# Mutating a nanobody against a Pseudomonas DUF3828 domain-containing protein

Target sequence: MRLHKKVYQALCLSALGLVLLGCSDKASTPQATVKQLADWYLKNGFKEGYSALFNIDDAKPLFDPAIIRLLGQAEAERDRQIKAHPEDKPPFVDNMFITGFQDRVDRYRITDTHQWGEIAHSQLAWSTLGDSTFNDTKVLLRKTPEGWRITDIIYDENHPAHRLTEALKIDR

Starting nanobody, numbered sequentially along the chain: EVQLVESGGGQVETGGSLRLSCQASGSISKYLLMAWFRQRPGKEREFVATIEGGVGLTTYGSSVKGRFTISRDNAKSTVYLQMNSLKPEDTAVYYCYAPGLKSHSWGQGTQVTVSS

Predicted starting complex, target first:
Amino acid sequence: MRLHKKVYQALCLSALGLVLLGCSDKASTPQATVKQLADWYLKNGFKEGYSALFNIDDAKPLFDPAIIRLLGQAEAERDRQIKAHPEDKPPFVDNMFITGFQDRVDRYRITDTHQWGEIAHSQLAWSTLGDSTFNDTKVLLRKTPEGWRITDIIYDENHPAHRLTEALKIDR
Amino acid sequence: EVQLVESGGGQVETGGSLRLSCQASGSISKYLLMAWFRQRPGKEREFVATIEGGVGLTTYGSSVKGRFTISRDNAKSTVYLQMNSLKPEDTAVYYCYAPGLKSHSWGQGTQVTVSS
Repeated sequence: MRLHKKVYQALCLSALGLVLLGCSDKASTPQATVKQLADWYLKNGFKEGYSALFNIDDAKPLFDPAIIRLLGQAEAERDRQIKAHPEDKPPFVDNMFITGFQDRVDRYRITDTHQWGEIAHSQLAWSTLGDSTFNDTKVLLRKTPEGWRITDIIYDENHPAHRLTEALKIDR
Repeated sequence: EVQLVESGGGQVETGGSLRLSCQASGSISKYLLMAWFRQRPGKEREFVATIEGGVGLTTYGSSVKGRFTISRDNAKSTVYLQMNSLKPEDTAVYYCYAPGLKSHSWGQGTQVTVSS
């Protein structure tokens, strides 16, 4: 589980003469959840005509249910405003919710992860397209029976109000 | 410089209740994650409960879930731990913790002793 995907598959192929004890999702880490989010975002966050919010369906299982509800409320409010005020820019259409900035990214690093029992904070750093410098975010997680789930993303530790759960509020 | 100060510890019988408070020495962001940890005799410090900033999501250690409740009063810069149905194994020093503080992220602790 903490190994490369190829090693994990080889370790779990018992029918081919490789028997592995302890192949379990319970060995997953906060870093594994953050990696899945980051890999998803590189692949899907910039599909033509969509923000990351509109592409989030495959990534929703990485989030705590409370965050999934906030995402759903934001989507519903966007749709309501489009219908009620078709001449206005609707809310929640900008693609800033995973990284906190508009530029496309092409690489990431997971650098610092701190865990205290059932909570964890993980540093996720992004490199923008055409740039070699990295921009840090902090991903907040809690452990659940189904694994580690994302509870927030802080876009800039020096400005902690700049975070996913605040960005998703309707009445800001 | 903000510091965390716990209070409300003491001695209580099995089945009893206590309410711990953790007060910040100054104004703190409502976005600051706050947590309770404890250290039982001869054990490492362990997670008890956390309350996130923002939406206020709470999480609990398996040994206290259903018995303990974390809450916060942002106007008073205070976090609470309501401890019900106390057991002798809950005997520990309880610490308030705010990882977002650069220094003094741990309080000094308050002793809870649960008698048989």

The structures and binding outcomes here are all computed predictions, with no experimental measurements behind them.

1. The first design is Y31P+Y97R. In the binder's CDR1, Y31 lies against target P160, A161, R163 and E166 and hydrogen-bonds to E166, while Y97 in CDR3 packs against and hydrogen-bonds to target W116. The variant shows poorer predicted binding than the starting design, which remains the running best. The model cannot place it reliably. Losing both aromatic rings and their hydroxyls may be responsible, but this design cannot divide the blame between the mutations.

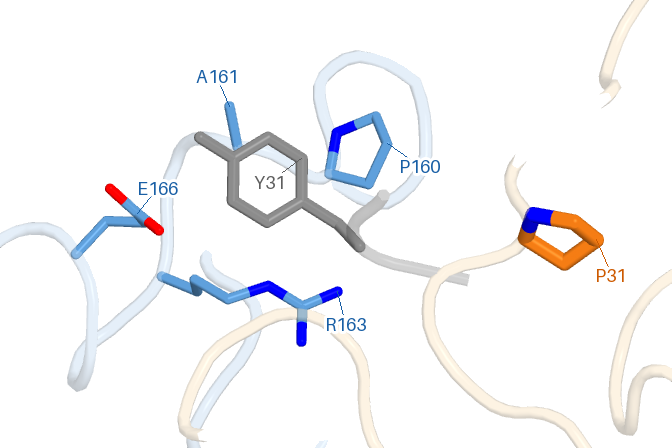
Y31P, overlaid on the earlier pose near target P160, A161, R163 and E166, with the old side chain gray, the new one orange and target residues blue. Dashes in these pictures mark polar contacts in a single prediction; the text follows the consensus of the predictions, so the two can differ.

2. G53E+L57R changes CDR2, where G53 only grazes target R163 and L57 rests on target T151. The pair is predicted to disfavor binding and is dropped. No dependable pose emerges. A glutamate might have paired with target R163, but an arginine at binder position 57 could be repelled by the nearby target R142; neither mutation is tested alone.

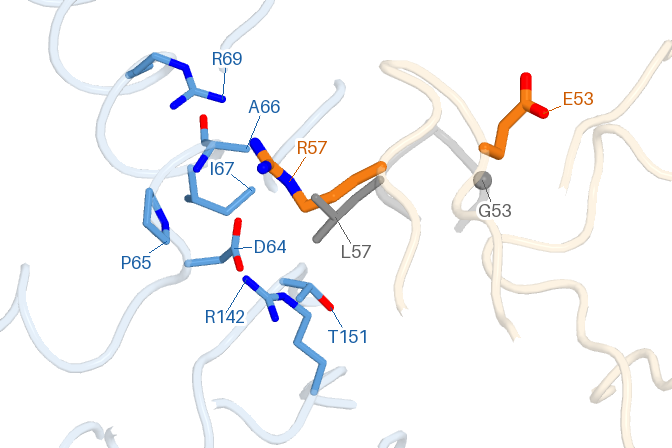
G53E+L57R, overlaid on the earlier pose near target A66, R142 and T151.

3. Y97L replaces the CDR3 tyrosine that packs against and hydrogen-bonds to target W116. For this variant, the modelled interface binds about as well as before, and the running best stands. The leucine makes no consistent contact with the target, which suggests that the tyrosine's interactions with the tryptophan are dispensable here.

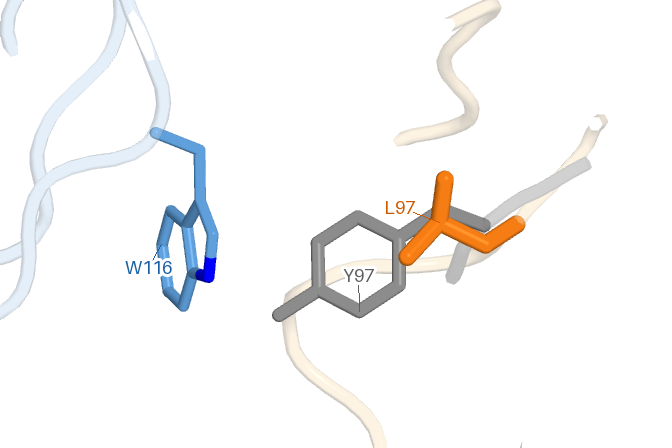
Y97L beside target W116.

4. P99M alters another CDR3 residue that sits against target W116. Versus the running best, the variant is predicted to be an equally good binder, and it is not kept. The pose shifts, and the methionine reaches target H121 and K138. Binder L33 and E52 now meet target L140, and the backbone of binder G100 hydrogen-bonds to target K138. Meanwhile, binder Y31 loses its packing on target A161 and R163 and its hydrogen bond to E166, so gains and losses may cancel.

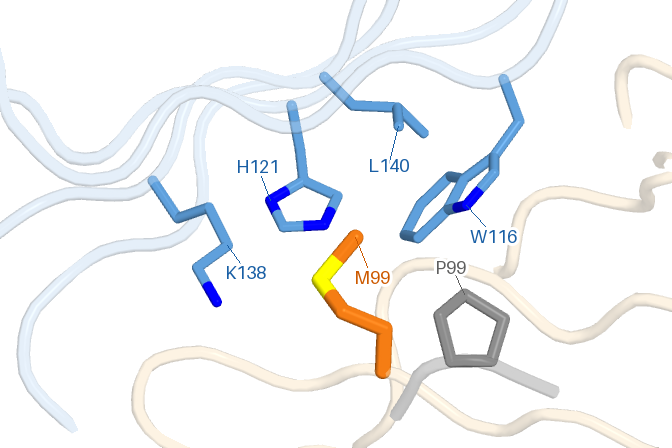
P99M with target W116, H121, K138 and L140.

5. Y31K changes only the CDR1 tyrosine that lies along target P160, A161, R163 and E166. The variant shows poorer computed binding and is set aside. Its position on the target is uncertain. Lysine could in principle pair with target E166, but it lacks the ring's flat packing surface and would bring positive charge close to R163.

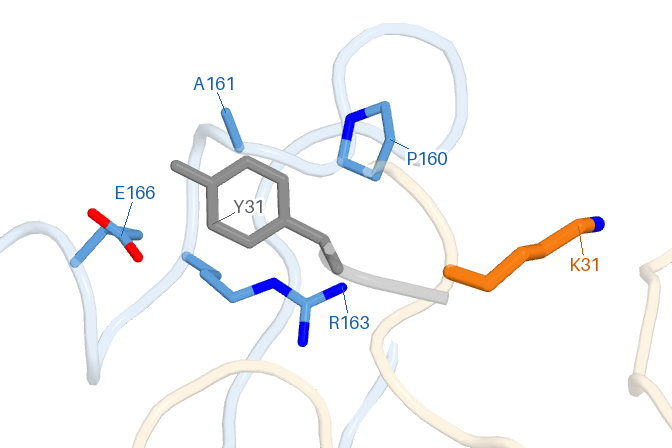
Y31K, overlaid on the earlier pose near target P160, A161, R163 and E166.

6. L33F+T59Y puts aromatic rings in CDR1, where L33 touches target H121, and in CDR2, where T59 touches target R142. Together these mutations disfavor binding in the prediction, so neither is kept. The model finds no convincing arrangement for the complex. Either ring might crowd the target's strands, though their effects cannot be separated.

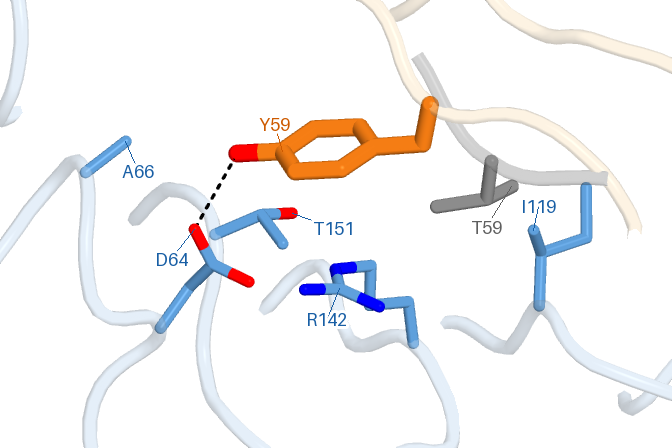
T59Y with target A66, I119, R142 and T151.

7. L33I swaps the CDR1 leucine on target H121 for its isomer. For this variant, the interface is predicted to bind worse, and leucine stays. There is no reliable pose to inspect. Since size and hydrophobicity hardly change, shape probably matters: isoleucine branches closer to the backbone and may fit less comfortably.

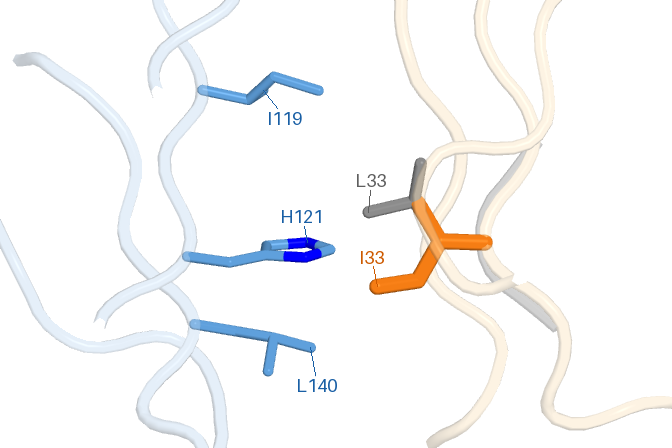
L33I with target I119, H121 and L140.

8. P99H replaces the CDR3 proline on target W116 with histidine. Versus the running best, this variant is expected to be the weaker binder, and it is discarded. It does not settle into a trustworthy pose. Methionine is tolerated here, so the trouble is probably less the loss of proline than the fit of a rigid, polar ring near target W116 and H121.

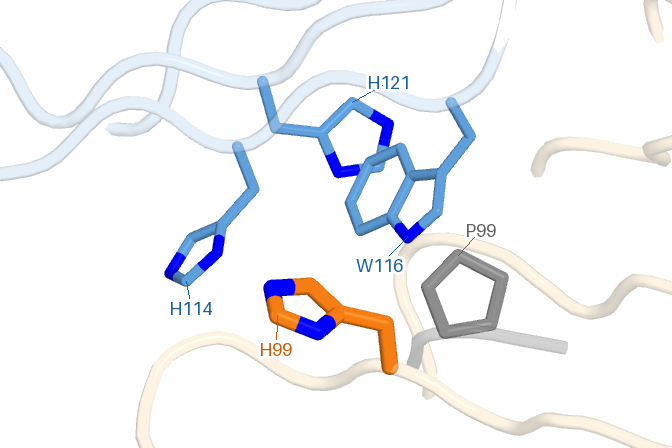
P99H with target H114, W116 and H121.

9. Y97V again removes the CDR3 tyrosine's packing and hydrogen bond with target W116. The variant shows poorer predicted binding and is not carried forward. Its docking is unresolved. Lost contacts alone do not explain this, because leucine gives them up without a penalty. The shorter valine may support the base of CDR3 less well.

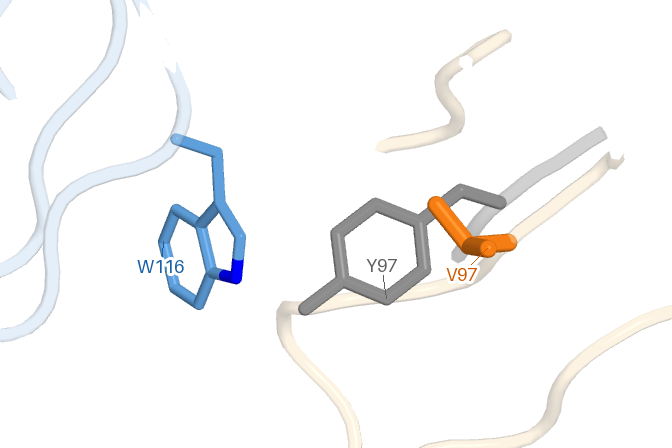
Y97V beside target W116.

10. L101F changes a CDR3 leucine that has no consistent contact with the target. This mutation is predicted to favor binding, and the design becomes the running best. The phenylalanine lies across target D136, T137, K138 and I154 on the strands, and D156 and E157 in the adjoining loop. As the pose shifts, binder L32 meets target P160 and the binder G100 backbone hydrogen-bonds to target K138, while binder T50 and T59 leave target I119 and R142, respectively. The broad ring probably helps by covering the isoleucine and the nonpolar portions of the polar side chains, a surface that leucine did not engage.

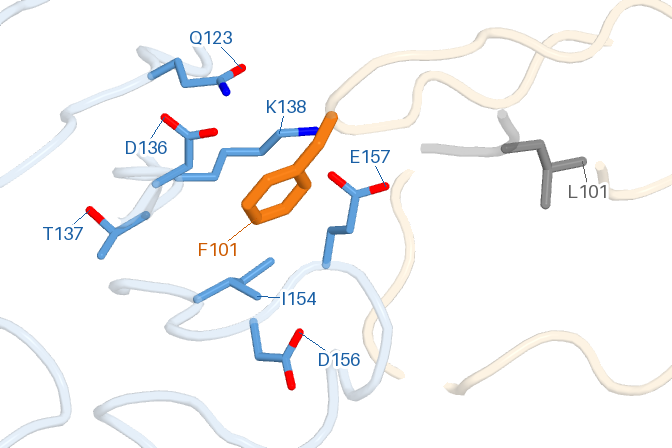
L101F, with the old binder overlaid on the new pose, among target D136, T137, K138, I154, D156 and E157.

11. Y31P is now made on the L101F background. Binder Y31 still packs along target P160, A161, R163 and E166 and hydrogen-bonds to E166, and its backbone also hydrogen-bonds to R163. For this variant, the modelled interface binds far worse, so tyrosine is retained. No credible pose is found. Proline removes the aromatic ring and hydroxyl, has no backbone NH and restricts the loop, any of which could unseat CDR1.

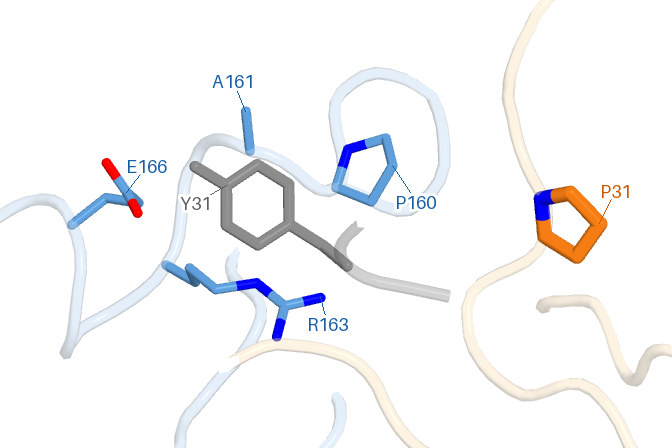
Y31P, overlaid on the earlier pose near target P160, A161, R163 and E166.

12. P99L, also on the L101F background, replaces the CDR3 proline resting on target W116. Versus the running best, the variant is predicted to be a much stronger binder, and it takes over. The leucine packs against target H121, and the pose moves again. Binder L32 gains target K138 and I154, and framework F47 gains target I119, while binder Y31 gives up target P160, A161 and its backbone bond to R163. A compact aliphatic side chain seems to seat the binder better on the strands. Methionine also reaches that histidine without a net gain, but it is tested without binder F101, so shape, background or both could make the difference.

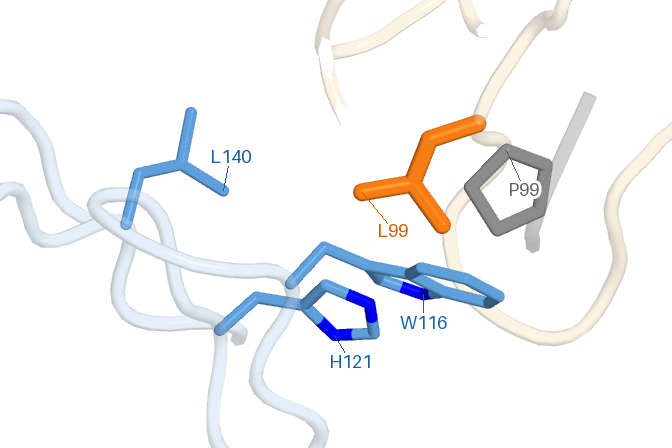
P99L with target W116, H121 and L140.

13. L99H+G100D alters neighboring CDR3 residues: L99 packs on target H121, and G100 lightly brushes target K138. The variant shows far poorer predicted binding and is dropped. The model cannot dock it with confidence. Histidine at binder position 99 is already unfavorable in design 8 and may be so again. Aspartate could pair with the target lysine or distort a turn that needs glycine, but its own effect is unknown.

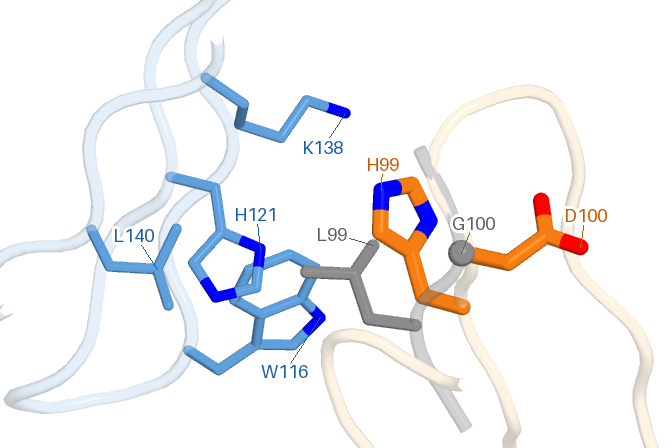
L99H+G100D with target W116, H121, K138 and L140.

14. G53T+L57I returns to CDR2, where G53 is in marginal contact with target R163 and L57 now packs on target R142 and T151. The pair favors binding in the model, and this design becomes the running best. Binder T53 hydrogen-bonds to target R163. Binder I57 keeps the leucine's contacts and adds A66 on a target helix, and binder E52 now packs on target T151. The hydrogen bond and the wider packing are both plausible contributors, but neither mutation can be credited alone.

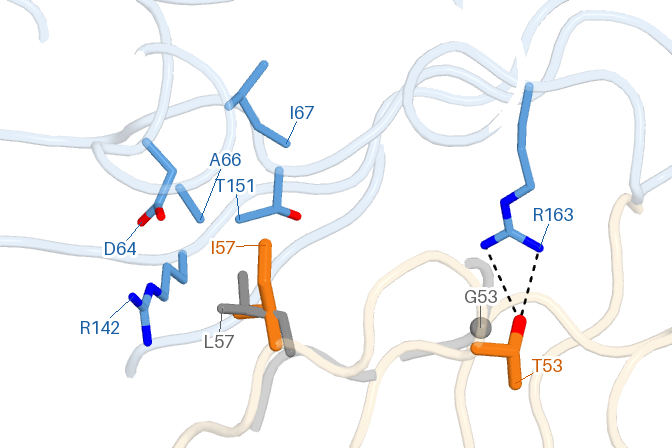
G53T+L57I with target A66, R142, T151 and R163.

15. M34V changes a CDR1 methionine with no lasting target contact. For this variant, the interface is predicted to bind about the same, and the running best is unchanged. Valine also stays clear of the target. Binder I57 loses its packing on target R142, and binder T58 its backbone hydrogen bond to that arginine. Binder E52, however, no longer sits close to the like-charged target D152, which may offset those losses.

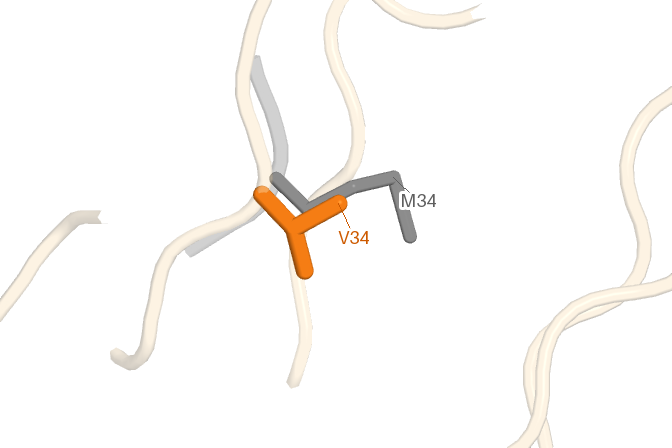
M34V, with no target residue close enough to be drawn.

The best design overall is design 14, carrying G53T+L57I+P99L+L101F. It has a confidently modelled interface and is predicted to bind far better than the starting nanobody.

Final sequence: EVQLVESGGGQVETGGSLRLSCQASGSISKYLLMAWFRQRPGKEREFVATIETGVGITTYGSSVKGRFTISRDNAKSTVYLQMNSLKPEDTAVYYCYALGFKSHSWGQGTQVTVSS

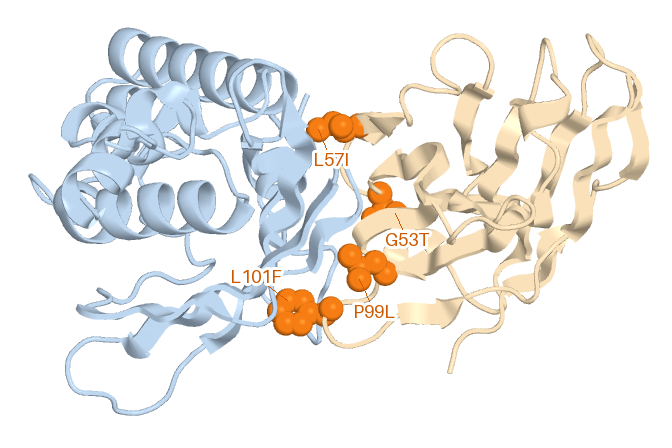
The whole final complex, with the target pale blue, the binder pale orange and the side chains that differ from the start as orange spheres.

For this target, the predictions favor nonpolar packing across its strands, led by CDR3. The clearest gains come from an aromatic ring at binder position 101, over target K138, I154 and their neighbors, and leucine at position 99, against target H121. Around these, binder L32 packs on target K138 and I154, binder F37 and Y97 on target W116, and binder F47, T50 and T59 on target I119. Binder K102 forms salt bridges with target D136 and E157. In CDR2, the favored combination is a small hydrogen-bonding residue at position 53, facing target R163, and a branched aliphatic one at 57, against target A66, R142 and T151.

The predictions argue against histidine at binder position 99, isoleucine at 33, valine at 97, and proline or lysine at 31, although Y31 and L33 are tested only in earlier poses and are not among the final contacts. The charged pair G53E+L57R and the bulky pair L33F+T59Y are also disfavored as combinations.